# Questions at a tryptophan: a minibinder against a DUF4375 protein

A tryptophan on a helix is the most distinctive feature of this site. It belongs to a DUF4375 domain-containing protein from a Paenibacillus bacterium, and the sequence shown may be one domain of that protein. The binder is a 93-residue minibinder.

Target sequence: MELTLNKRKHLLLDYINMNLPSEARAIFEQHVQNDQAAIQVYWQWKGLTLEAYMLMINGIHPVSDAGYSLGKRWDSFVRYATKEKQEMREAYRISYEEKEHWPEEDRFLTEYCEHFIEEAHRHFLESEAEGA

Starting design: SREEEIQKFEKEYKKFLKDIVKDIRGNPKDKKIKKELSKEYLEQMENFSEAIKQILDEEEAEEFVEITEEYREILEELVYESEEEEEEERRRR

In silico complex, binder last:
Amino acid sequence: MELTLNKRKHLLLDYINMNLPSEARAIFEQHVQNDQAAIQVYWQWKGLTLEAYMLMINGIHPVSDAGYSLGKRWDSFVRYATKEKQEMREAYRISYEEKEHWPEEDRFLTEYCEHFIEEAHRHFLESEAEGA
Amino acid sequence: SREEEIQKFEKEYKKFLKDIVKDIRGNPKDKKIKKELSKEYLEQMENFSEAIKQILDEEEAEEFVEITEEYREILEELVYESEEEEEEERRRR
């Protein structure tokens, strides 16, 4: 995301750290010390969210085979992005609460798709629990 | 309308693919890293294509392929270039 990151004047860390508490900012700085990892988090998020958008505008239900596939990959993405740490999960949640400062396209996609993705993710988790 | 939303999606997806290719080409100097990033995104593109092709009509699917083809080819070339370099290194051993 060179073009998008450069428009924000810095790497993903500066974008995430805008208006964040010092504690959350410190956690992101540890996580983003590898620029490649930060860029991969954004790429995975954007790709999954664009997929959700396309499914929604075509009337595909999140409780479906396509929703299961999306939910499975979303679950893997969340594990990767948060490093399975509660403090990281909370830092991403705080970033979401400040989404009015995100680029307009990213904010729109998140707001439009969040309930679909949540249902698709829950569908995956429930399906796995029943299979167990 | 569905047609307007699809056009909006295609514009955003094309911009996203363009940014990915630009970042891969310009970011890491290590061809192994470029290869891994390119392979990872080729896999994501394939998963996405499989999900979308089932819901697009014939004309929409052809347009989607036209939009993505250039970027898929660039990513495949990046993978191929790295694999040739690795093969040459292996032969020198």
């Amino acid at each position: 995301m060179e073009l998008t990151l450069n428009k924000r004047k810095h790497l993903l860390l500066d974008y995430i750290n805008m208006n964040l508490p010092s504690e959350a900012r410190a956690i992101f700085e540890q996580h983003v010390q590898n620029d490649q990892a930060a860029i991969q988090v954004y790429w995975q998020w954007k790709g999954l969210t664009l997929e959700a958008y396309m499914l929604m505008i075509n009337g595909i239900h999140p409780v479906s085979d396509a929703g299961y596939s999306l939910g499975k990959r979303w679950d893997s993405f969340v594990r990767y992005a948060t490093k399975e740490k509660q403090e990281m999960r909370e830092a991403y949640r705080i970033s979401y609460e400040e989404k009015e400062h995100w680029p307009e396209e990213d904010r729109f996609l998140t707001e439009y798709c969040e309930h679909f993705i949540e249902e698709a993710h829950r569908h995956f988790l429930e399906s796995e629990a029943e299979g167990a | 309308s569905r047609e307007e939303e699809i056009q909006k999606f295609e514009k955003e997806y094309k911009k996203f693919l363009k940014d990915i290719v630009k970042d891969i080409r310009g970011n890491p100097k290590d061809k192994k890293i470029k290869k891994e990033l390119s392979k990872e995104y080729l896999e994501q593109m394939e998963n996405f294509s499989e999900a979308i092709k089932q819901i697009l009509d014939e004309e929409e699917a052809e347009e989607f392929v036209e939009i993505t083809e250039e970027y898929r080819e660039i990513l495949e070339e990046l993978v191929y270039e790295s694999e040739e370099e690795e093969e040459e290194e292996r032969r020198r051993r």

The tryptophan is target W43. Around it lie target Q36, I39 and Q40 on one side and K46, G47 and L50 on the other, with Y53, M54 and I57 further along. In the starting design, the binder's first helix sets F16, I20 and D23 against W43 and F9 against L50, Y53 and M54. Its second helix adds L37, F48, I52 and I55.

All the structures and outcomes here are computed, by predicting each complex and judging its interface, and none is measured. Whether any of these designs really binds is unknown. Each candidate is compared with the incumbent, the best design so far.

## 1. R2M + N27Y

What happens when binder R2, near the start of helix 1, becomes methionine while N27, in the loop after that helix, becomes tyrosine? R2 hydrogen-bonds to target N58; N27 has no lasting contact with the target.

Prediction: The candidate comes out behind, and the incumbent stays. The model cannot place the altered interface with confidence, so no new contacts can be read. One likely factor is that methionine cannot replace arginine's hydrogen bond to N58, though the two substitutions are not separated.

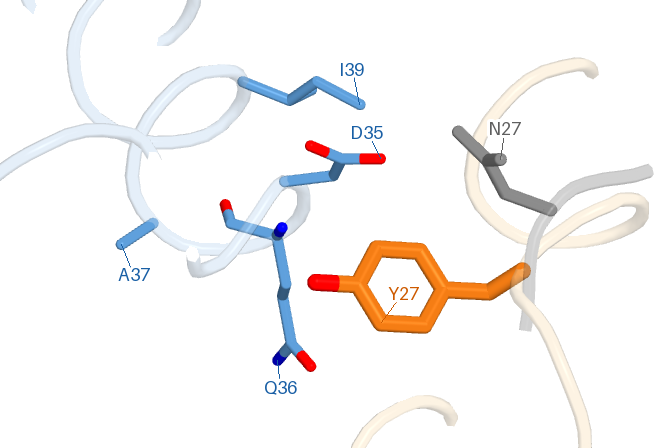
Close-up of N27Y laid onto the earlier design's pose, with the old side chain gray, the new one orange, and target residues D35, Q36, A37 and I39 blue. These views use one predicted model apiece and draw its polar contacts as dashes; the discussion ignores those that don't recur across predictions.

## 2. E5S + L37P

Can helix 1 take a serine at binder position 5 while helix 2 takes a proline at position 37? E5 rests against target I57, and L37 lies on target Q36 and Q40.

Prediction: Computed binding goes down, and neither substitution is kept. The new interface is not confidently placed. Proline generally fits poorly within a helix and is smaller than leucine, which may contribute, but E5S changes at the same time.

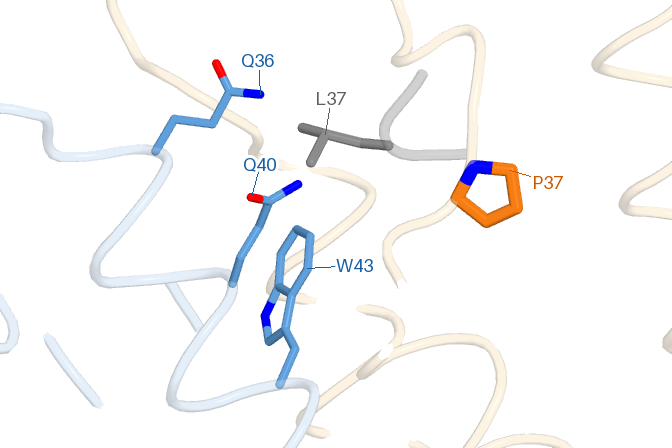
Close-up of L37P laid onto the earlier design's pose, with target residues Q36, Q40 and W43.

## 3. E5D + F9E

What if E5 is shortened to aspartate and F9, one turn along helix 1, becomes glutamate? E5 touches target I57, while F9 covers target L50, Y53 and M54.

Prediction: This pair is predicted to diminish binding, so the incumbent remains. No reliable pose emerges. A charged glutamate is probably a poor substitute for an aromatic ring on such a largely greasy patch, although E5D cannot be excluded as a contributor.

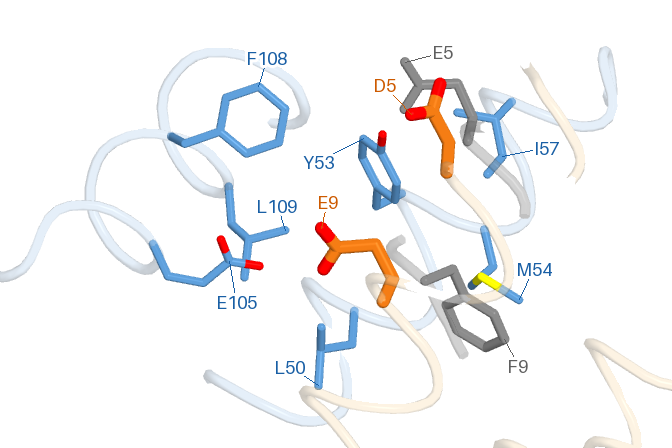
Close-up of F9E and E5D, with target residues including L50, Y53, M54, I57 and E105.

## 4. D19A + D23Y

Does the far end of helix 1 gain from losing two acids? D19 has no lasting target contact, whereas D23 lies against target W43. Here they become alanine and tyrosine.

Prediction: The candidate trails the incumbent in computed binding and is dropped. Its pose is too uncertain to show where Y23 goes. Tyrosine is bulkier than aspartate and may not fit the same space beside W43, but this remains a guess.

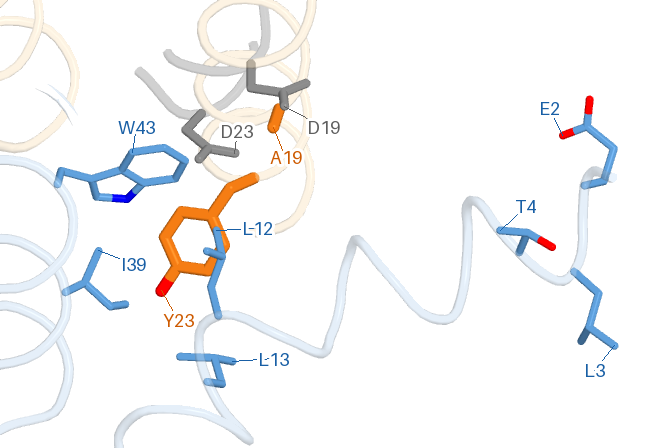
Close-up of D23Y and D19A, with target residues including L3, I39 and W43.

## 5. D23A + F48L

How does the interface respond when D23 shrinks to alanine and F48, on helix 2, shrinks to leucine? D23 contacts target W43, and F48 contacts target E51 and M54.

Prediction: Predicted binding falls, and both original residues stay. With no trustworthy pose, the contacts give no explanation. Both side chains get smaller, so lost contact area is a plausible cause, but it cannot be assigned to either one.

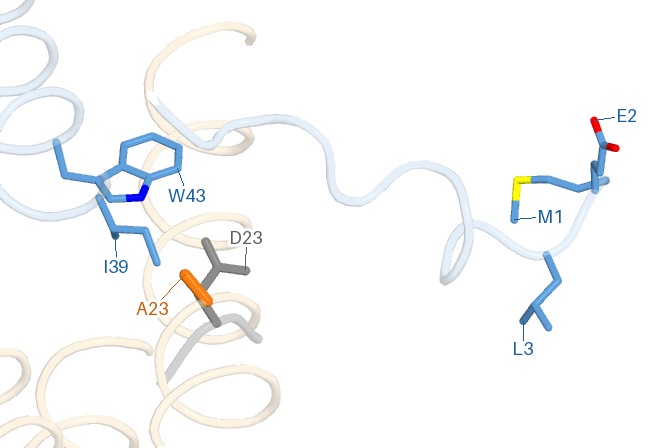
Close-up of D23A, with target residues including L3, I39 and W43.

## 6. K8R + Y41F

What do two conservative substitutions do at binder positions that have no lasting target contact? K8 on helix 1 becomes arginine, keeping its positive charge, and Y41 on helix 2 becomes phenylalanine, losing its hydroxyl.

Prediction: The candidate comes out ahead in the prediction, and both substitutions are carried forward. R8 now touches target Y53 and F108, and F41 meets target W43. The binder also settles differently: F48 gains target G47 and L50, while F16 loses G47, L37 loses Q40, and E40 loses its hydrogen bond to Q44. Less polar F41 probably suits the aromatic W43, but the pair shares the credit.

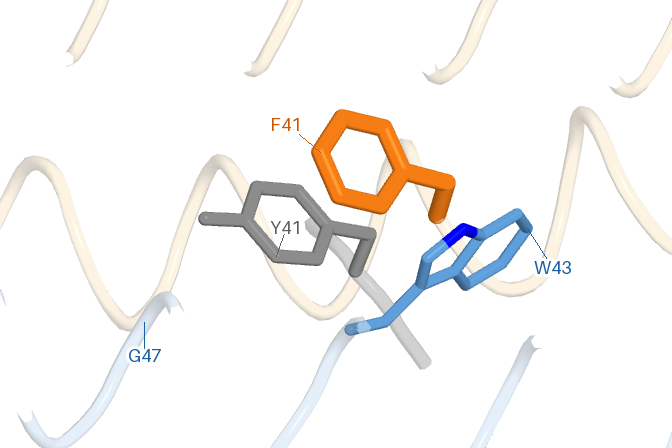
Close-up of Y41F, with target residues W43 and G47.

## 7. K18L + L37Y

Could helix 1 use a leucine at position 18, and helix 2 a tyrosine at 37? K18 has no lasting target contact, and L37 now touches target Q36.

Prediction: Computed binding drops by a large margin, and the incumbent is unchanged. The model settles on no dependable interface. Tyrosine's extra bulk and polarity may sit badly where leucine was, but K18L could be equally responsible.

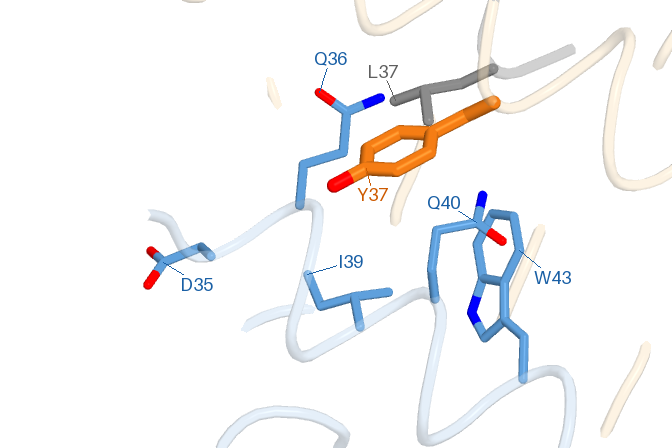
Close-up of L37Y, with target residues D35, Q36, I39, Q40 and W43.

## 8. N27Q + F48L

What follows if the loop residue N27 is lengthened to glutamine while F48 on helix 2 becomes leucine? N27 now hydrogen-bonds to target D35, and F48 lies on target G47, L50 and E51.

Prediction: The two substitutions together are predicted to boost binding, and both join the incumbent. Q27 only grazes target K9, D35 and I39, and L48 keeps just E51. Elsewhere, F16 regains target G47 and E5 gains a hydrogen bond to target Y112, though K15 now sits near the like-charged target R8. Contacts at the changed positions shrink, so they do not explain the gain; the shifted pose may.

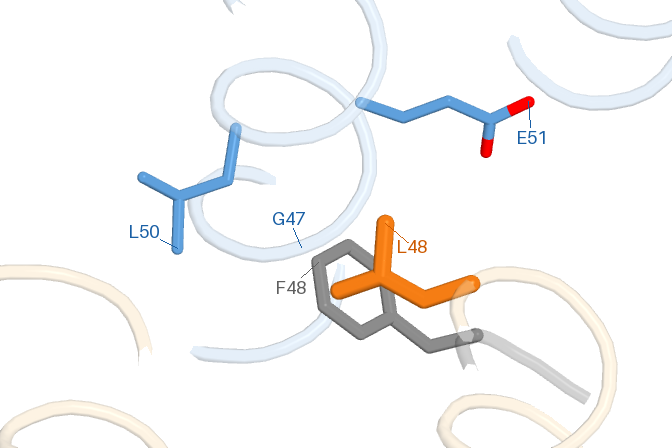
Close-up of F48L, with target residues G47, L50 and E51.

## 9. K15Y + L37P

Is a tyrosine at position 15 useful, alongside a proline at 37? Binder K15 lies close to target R8, positive near positive, and L37 touches target Q36, I39 and Q40.

Prediction: The candidate falls far behind the incumbent in the prediction. No interface is placed with confidence. K15Y would remove a like-charge clash, so the loss may owe more to proline's poor fit in a helix, but the pair does not prove it.

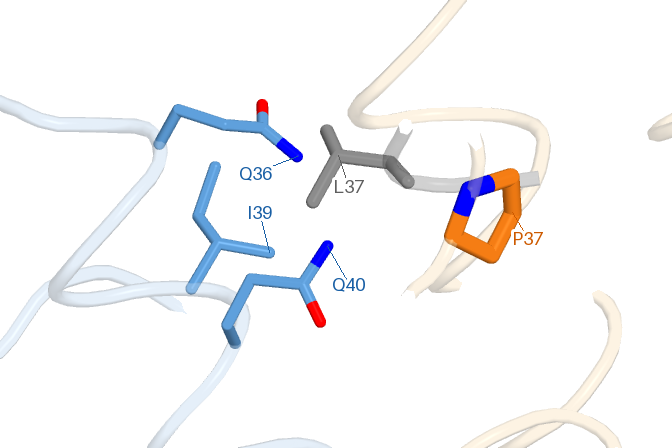
Close-up of L37P, with target residues Q36, I39 and Q40.

## 10. I33S + F41Y

How much does helix 2 depend on its nonpolar character? I33, which touches target Q36, becomes serine, and F41, which touches target I39 and W43, returns to tyrosine.

Prediction: Binding is computed to weaken, so I33 and F41 stay. S33 loses its target contact and Y41 keeps W43 but not I39. Further away, D19 loses its salt bridge with target R8 and D23 its hydrogen bond to W43, while binder Q44 gains contact with target Q44. Both new side chains are more polar, a likely reason for the thinner contact.

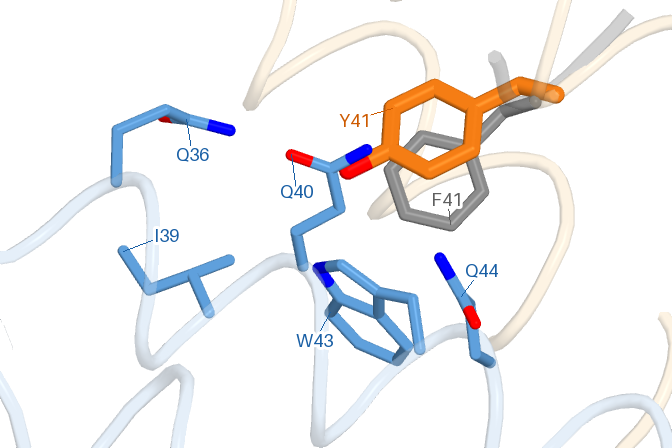
Close-up of F41Y, with target residues Q36, I39, Q40, W43 and Q44.

## 11. E5D + I55T

Can two positions facing the far end of the site be trimmed? E5 touches target I57 and hydrogen-bonds to target Y112. I55, near the end of helix 2, lies on target L55 and N58. They become aspartate and threonine.

Prediction: Computed binding barely moves, and the incumbent is retained. D5 keeps I57 but loses the bond to Y112; T55 keeps N58 and exchanges L55 for M54. The partly preserved contacts are consistent with a level result.

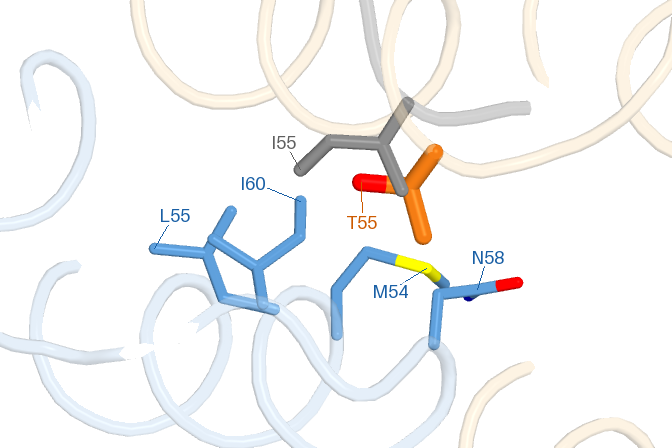
Close-up of I55T, with target residues M54, L55, N58 and I60.

## 12. R8H + D23Y

What if binder R8 becomes histidine and D23 becomes tyrosine? R8 lies on target Y53 and F108. D23 touches target R8 and W43 and also hydrogen-bonds to W43.

Prediction: Binding is predicted to diminish sharply, and neither substitution is adopted. H8 has only a faint contact with Y53, while Y23 moves to target I39, giving up W43. E5 also loses its bond to Y112, though I55 gains I60. Histidine is shorter than arginine, which probably explains the lost reach to F108.

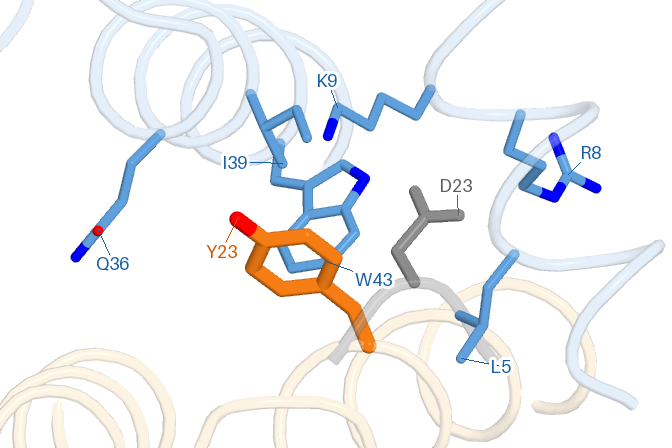
Close-up of D23Y, with target residues including R8, K9, I39 and W43.

## 13. E12V + F16Q

What happens in the middle of helix 1 when an acid becomes nonpolar and an aromatic becomes polar? E12 lightly meets target K46, L50 and E105; F16 covers target W43, K46, G47 and L50.

Prediction: The candidate comes out far behind, leaving E12 and F16 in place. Its pose cannot be trusted. Glutamine lacks the aromatic, nonpolar surface that F16 offers W43, a probable cause, though E12V is not tested alone.

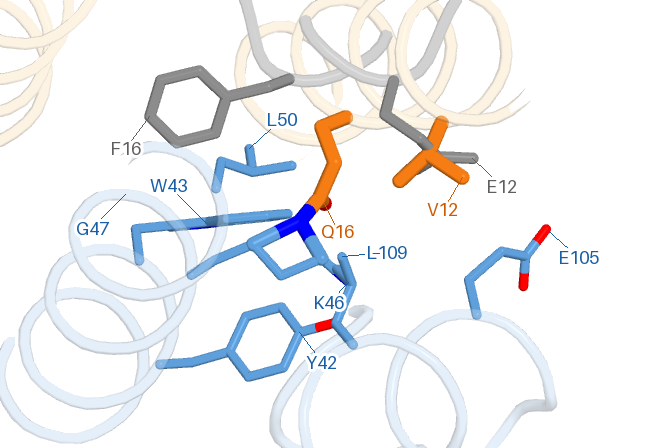
Close-up of F16Q and E12V, with target residues including W43, K46, G47, L50 and E105.

## 14. E12L + I52V

Does leucine suit position 12, when I52 on helix 2 is also trimmed to valine? E12 has slight contact with target K46, L50 and E105, and I52 rests on target M54.

Prediction: Computed binding goes up, and both substitutions are carried forward. L12 sits firmly on target L50, Y53 and E105, and V52 keeps M54. The gain comes despite losing E5's bond to Y112 and D19's contact with target R8; K15 leaves that arginine but nears the like-charged K46. Leucine likely suits L50 and Y53 better than a charged glutamate, but I52V shares the credit.

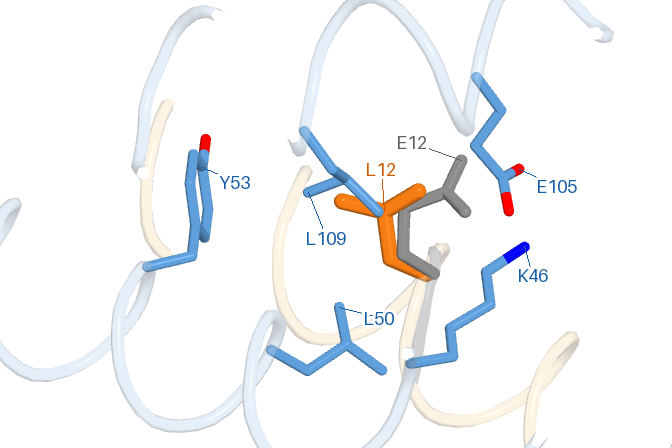
Close-up of E12L, with target residues K46, L50, Y53, E105 and L109.

## 15. E5K + R93N

Is the charge at position 5 important? E5, resting on target I57, becomes lysine, while R93 at the binder's tail, with no lasting target contact, becomes asparagine.

Prediction: The candidate lands behind the incumbent in computed binding. Yet K5 still touches I57 and N93 still touches nothing. The contacts do not explain the loss.

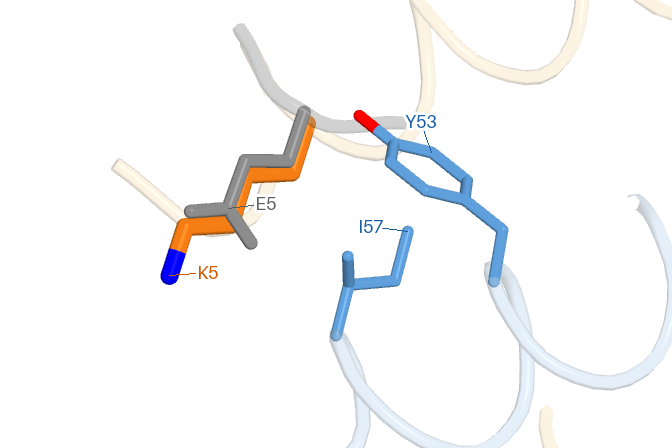
Close-up of E5K, with target residues Y53 and I57.

## 16. R2Q + E5K

What if E5K is paired instead with glutamine at position 2? R2 hydrogen-bonds to target N58, and E5 touches target I57.

Prediction: The result is a near tie, so the incumbent stays. Q2 keeps the bond to N58 and its side chain adds one to the backbone of I57; K5 remains on I57. Glutamine, like arginine, is polar enough to hydrogen-bond, which fits the steady outcome.

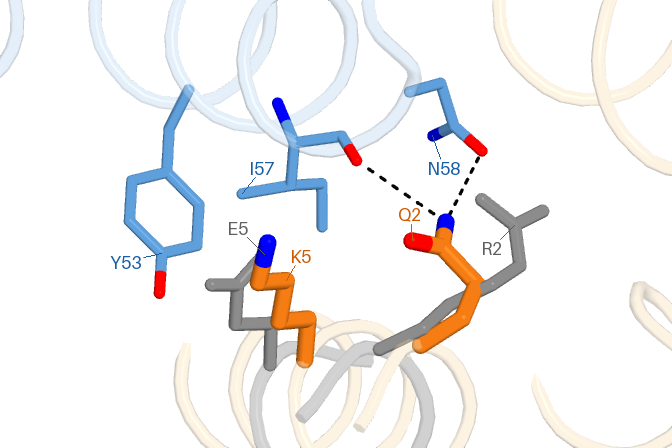
Close-up of R2Q and E5K, with target residues Y53, I57 and N58.

## 17. L56F + E86I

Does a larger side chain at position 56 help? L56, in the loop after helix 2, lies on target M54 and becomes phenylalanine. E86 on helix 3, which has no lasting target contact, becomes isoleucine.

Prediction: Predicted binding is essentially unchanged, and the incumbent stands. F56 keeps M54 and adds N58, while I86 remains off the target. E5 regains Y112, R8 regains Y53 and F9 gains I57, but D23 and F41 both lose I39, and E40 loses a hydrogen bond to Q40. These gains and losses may roughly cancel.

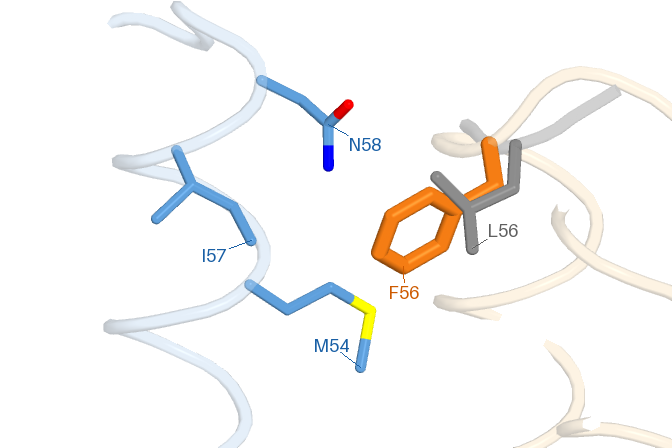
Close-up of L56F, with target residues M54, I57 and N58.

## 18. Q27F + A51R

Can the edges of the interface hold more? Q27 in the loop touches target I39 and becomes phenylalanine; A51 on helix 2 touches target E51 and becomes arginine.

Prediction: The candidate draws level with the incumbent without passing it. F27 reaches target D35, Q36 and I39, and R51 forms a salt bridge with E51 but lies near like-charged R73. The pose shifts too: L37 gains W43, while L12 loses L50 and F16 loses G47. New contacts at the edge may be offset by losses at the center.

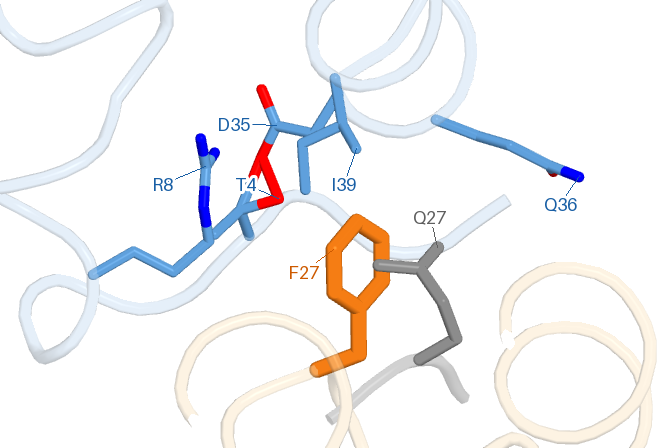
Close-up of Q27F, with target residues T4, R8, D35, Q36 and I39.

## The design that remains

The overall best is the incumbent formed by E12L + I52V, which also carries K8R, Y41F, N27Q and F48L. It comes out far ahead of the starting design in the prediction. Its six substitutions arrived in three pairs, so none has a proven share of the gain.

Final design: SREEEIQRFEKLYKKFLKDIVKDIRGQPKDKKIKKELSKEFLEQMENLSEAVKQILDEEEAEEFVEITEEYREILEELVYESEEEEEEERRRR

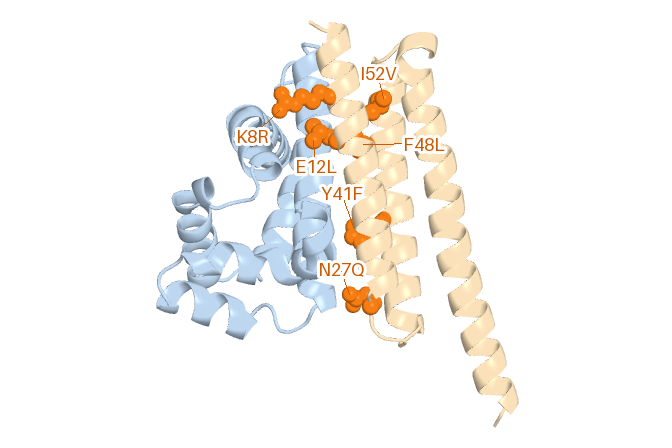
The whole final complex, with the target pale blue, the binder pale orange, and side chains that differ from the start shown as orange spheres.

## What this target wants from a binder

The predictions favor a nonpolar, partly aromatic face across target W43, L50, Y53 and M54. Binder F9 and F16 anchor it from helix 1, and the candidates that made either one polar came out behind. Leucine at 12 extends this face, and phenylalanine at 41 meets W43 and I39 from helix 2. I33 is best left nonpolar, though its serine was tried only alongside F41Y.

Leucine looks like the safest choice at 37: proline twice and tyrosine once all fell behind, each with a partner. Aspartate is likewise favored at 23, beside W43, where alanine and tyrosine never came out ahead. At position 8, a long, positively charged arginine can reach F108, while histidine fared poorly in a pair. Leucine at 48 appeared in both a losing and a winning pair, so its own effect is unclear.

The edges look more forgiving. Position 2 seems to want a side chain able to hydrogen-bond with N58, and glutamine matched arginine. Position 5 accepted aspartate or lysine in level pairs, although each also appeared in a losing one. Larger residues at 27, 51 and 56 added contacts without raising computed binding, and threonine at 55 held level.

What to avoid, on these predictions, is charge or polarity in the central greasy patch, proline within helix 2, and edge contacts bought at the center's expense. Because every candidate changed two residues, these lessons are best treated as leads to test one substitution at a time.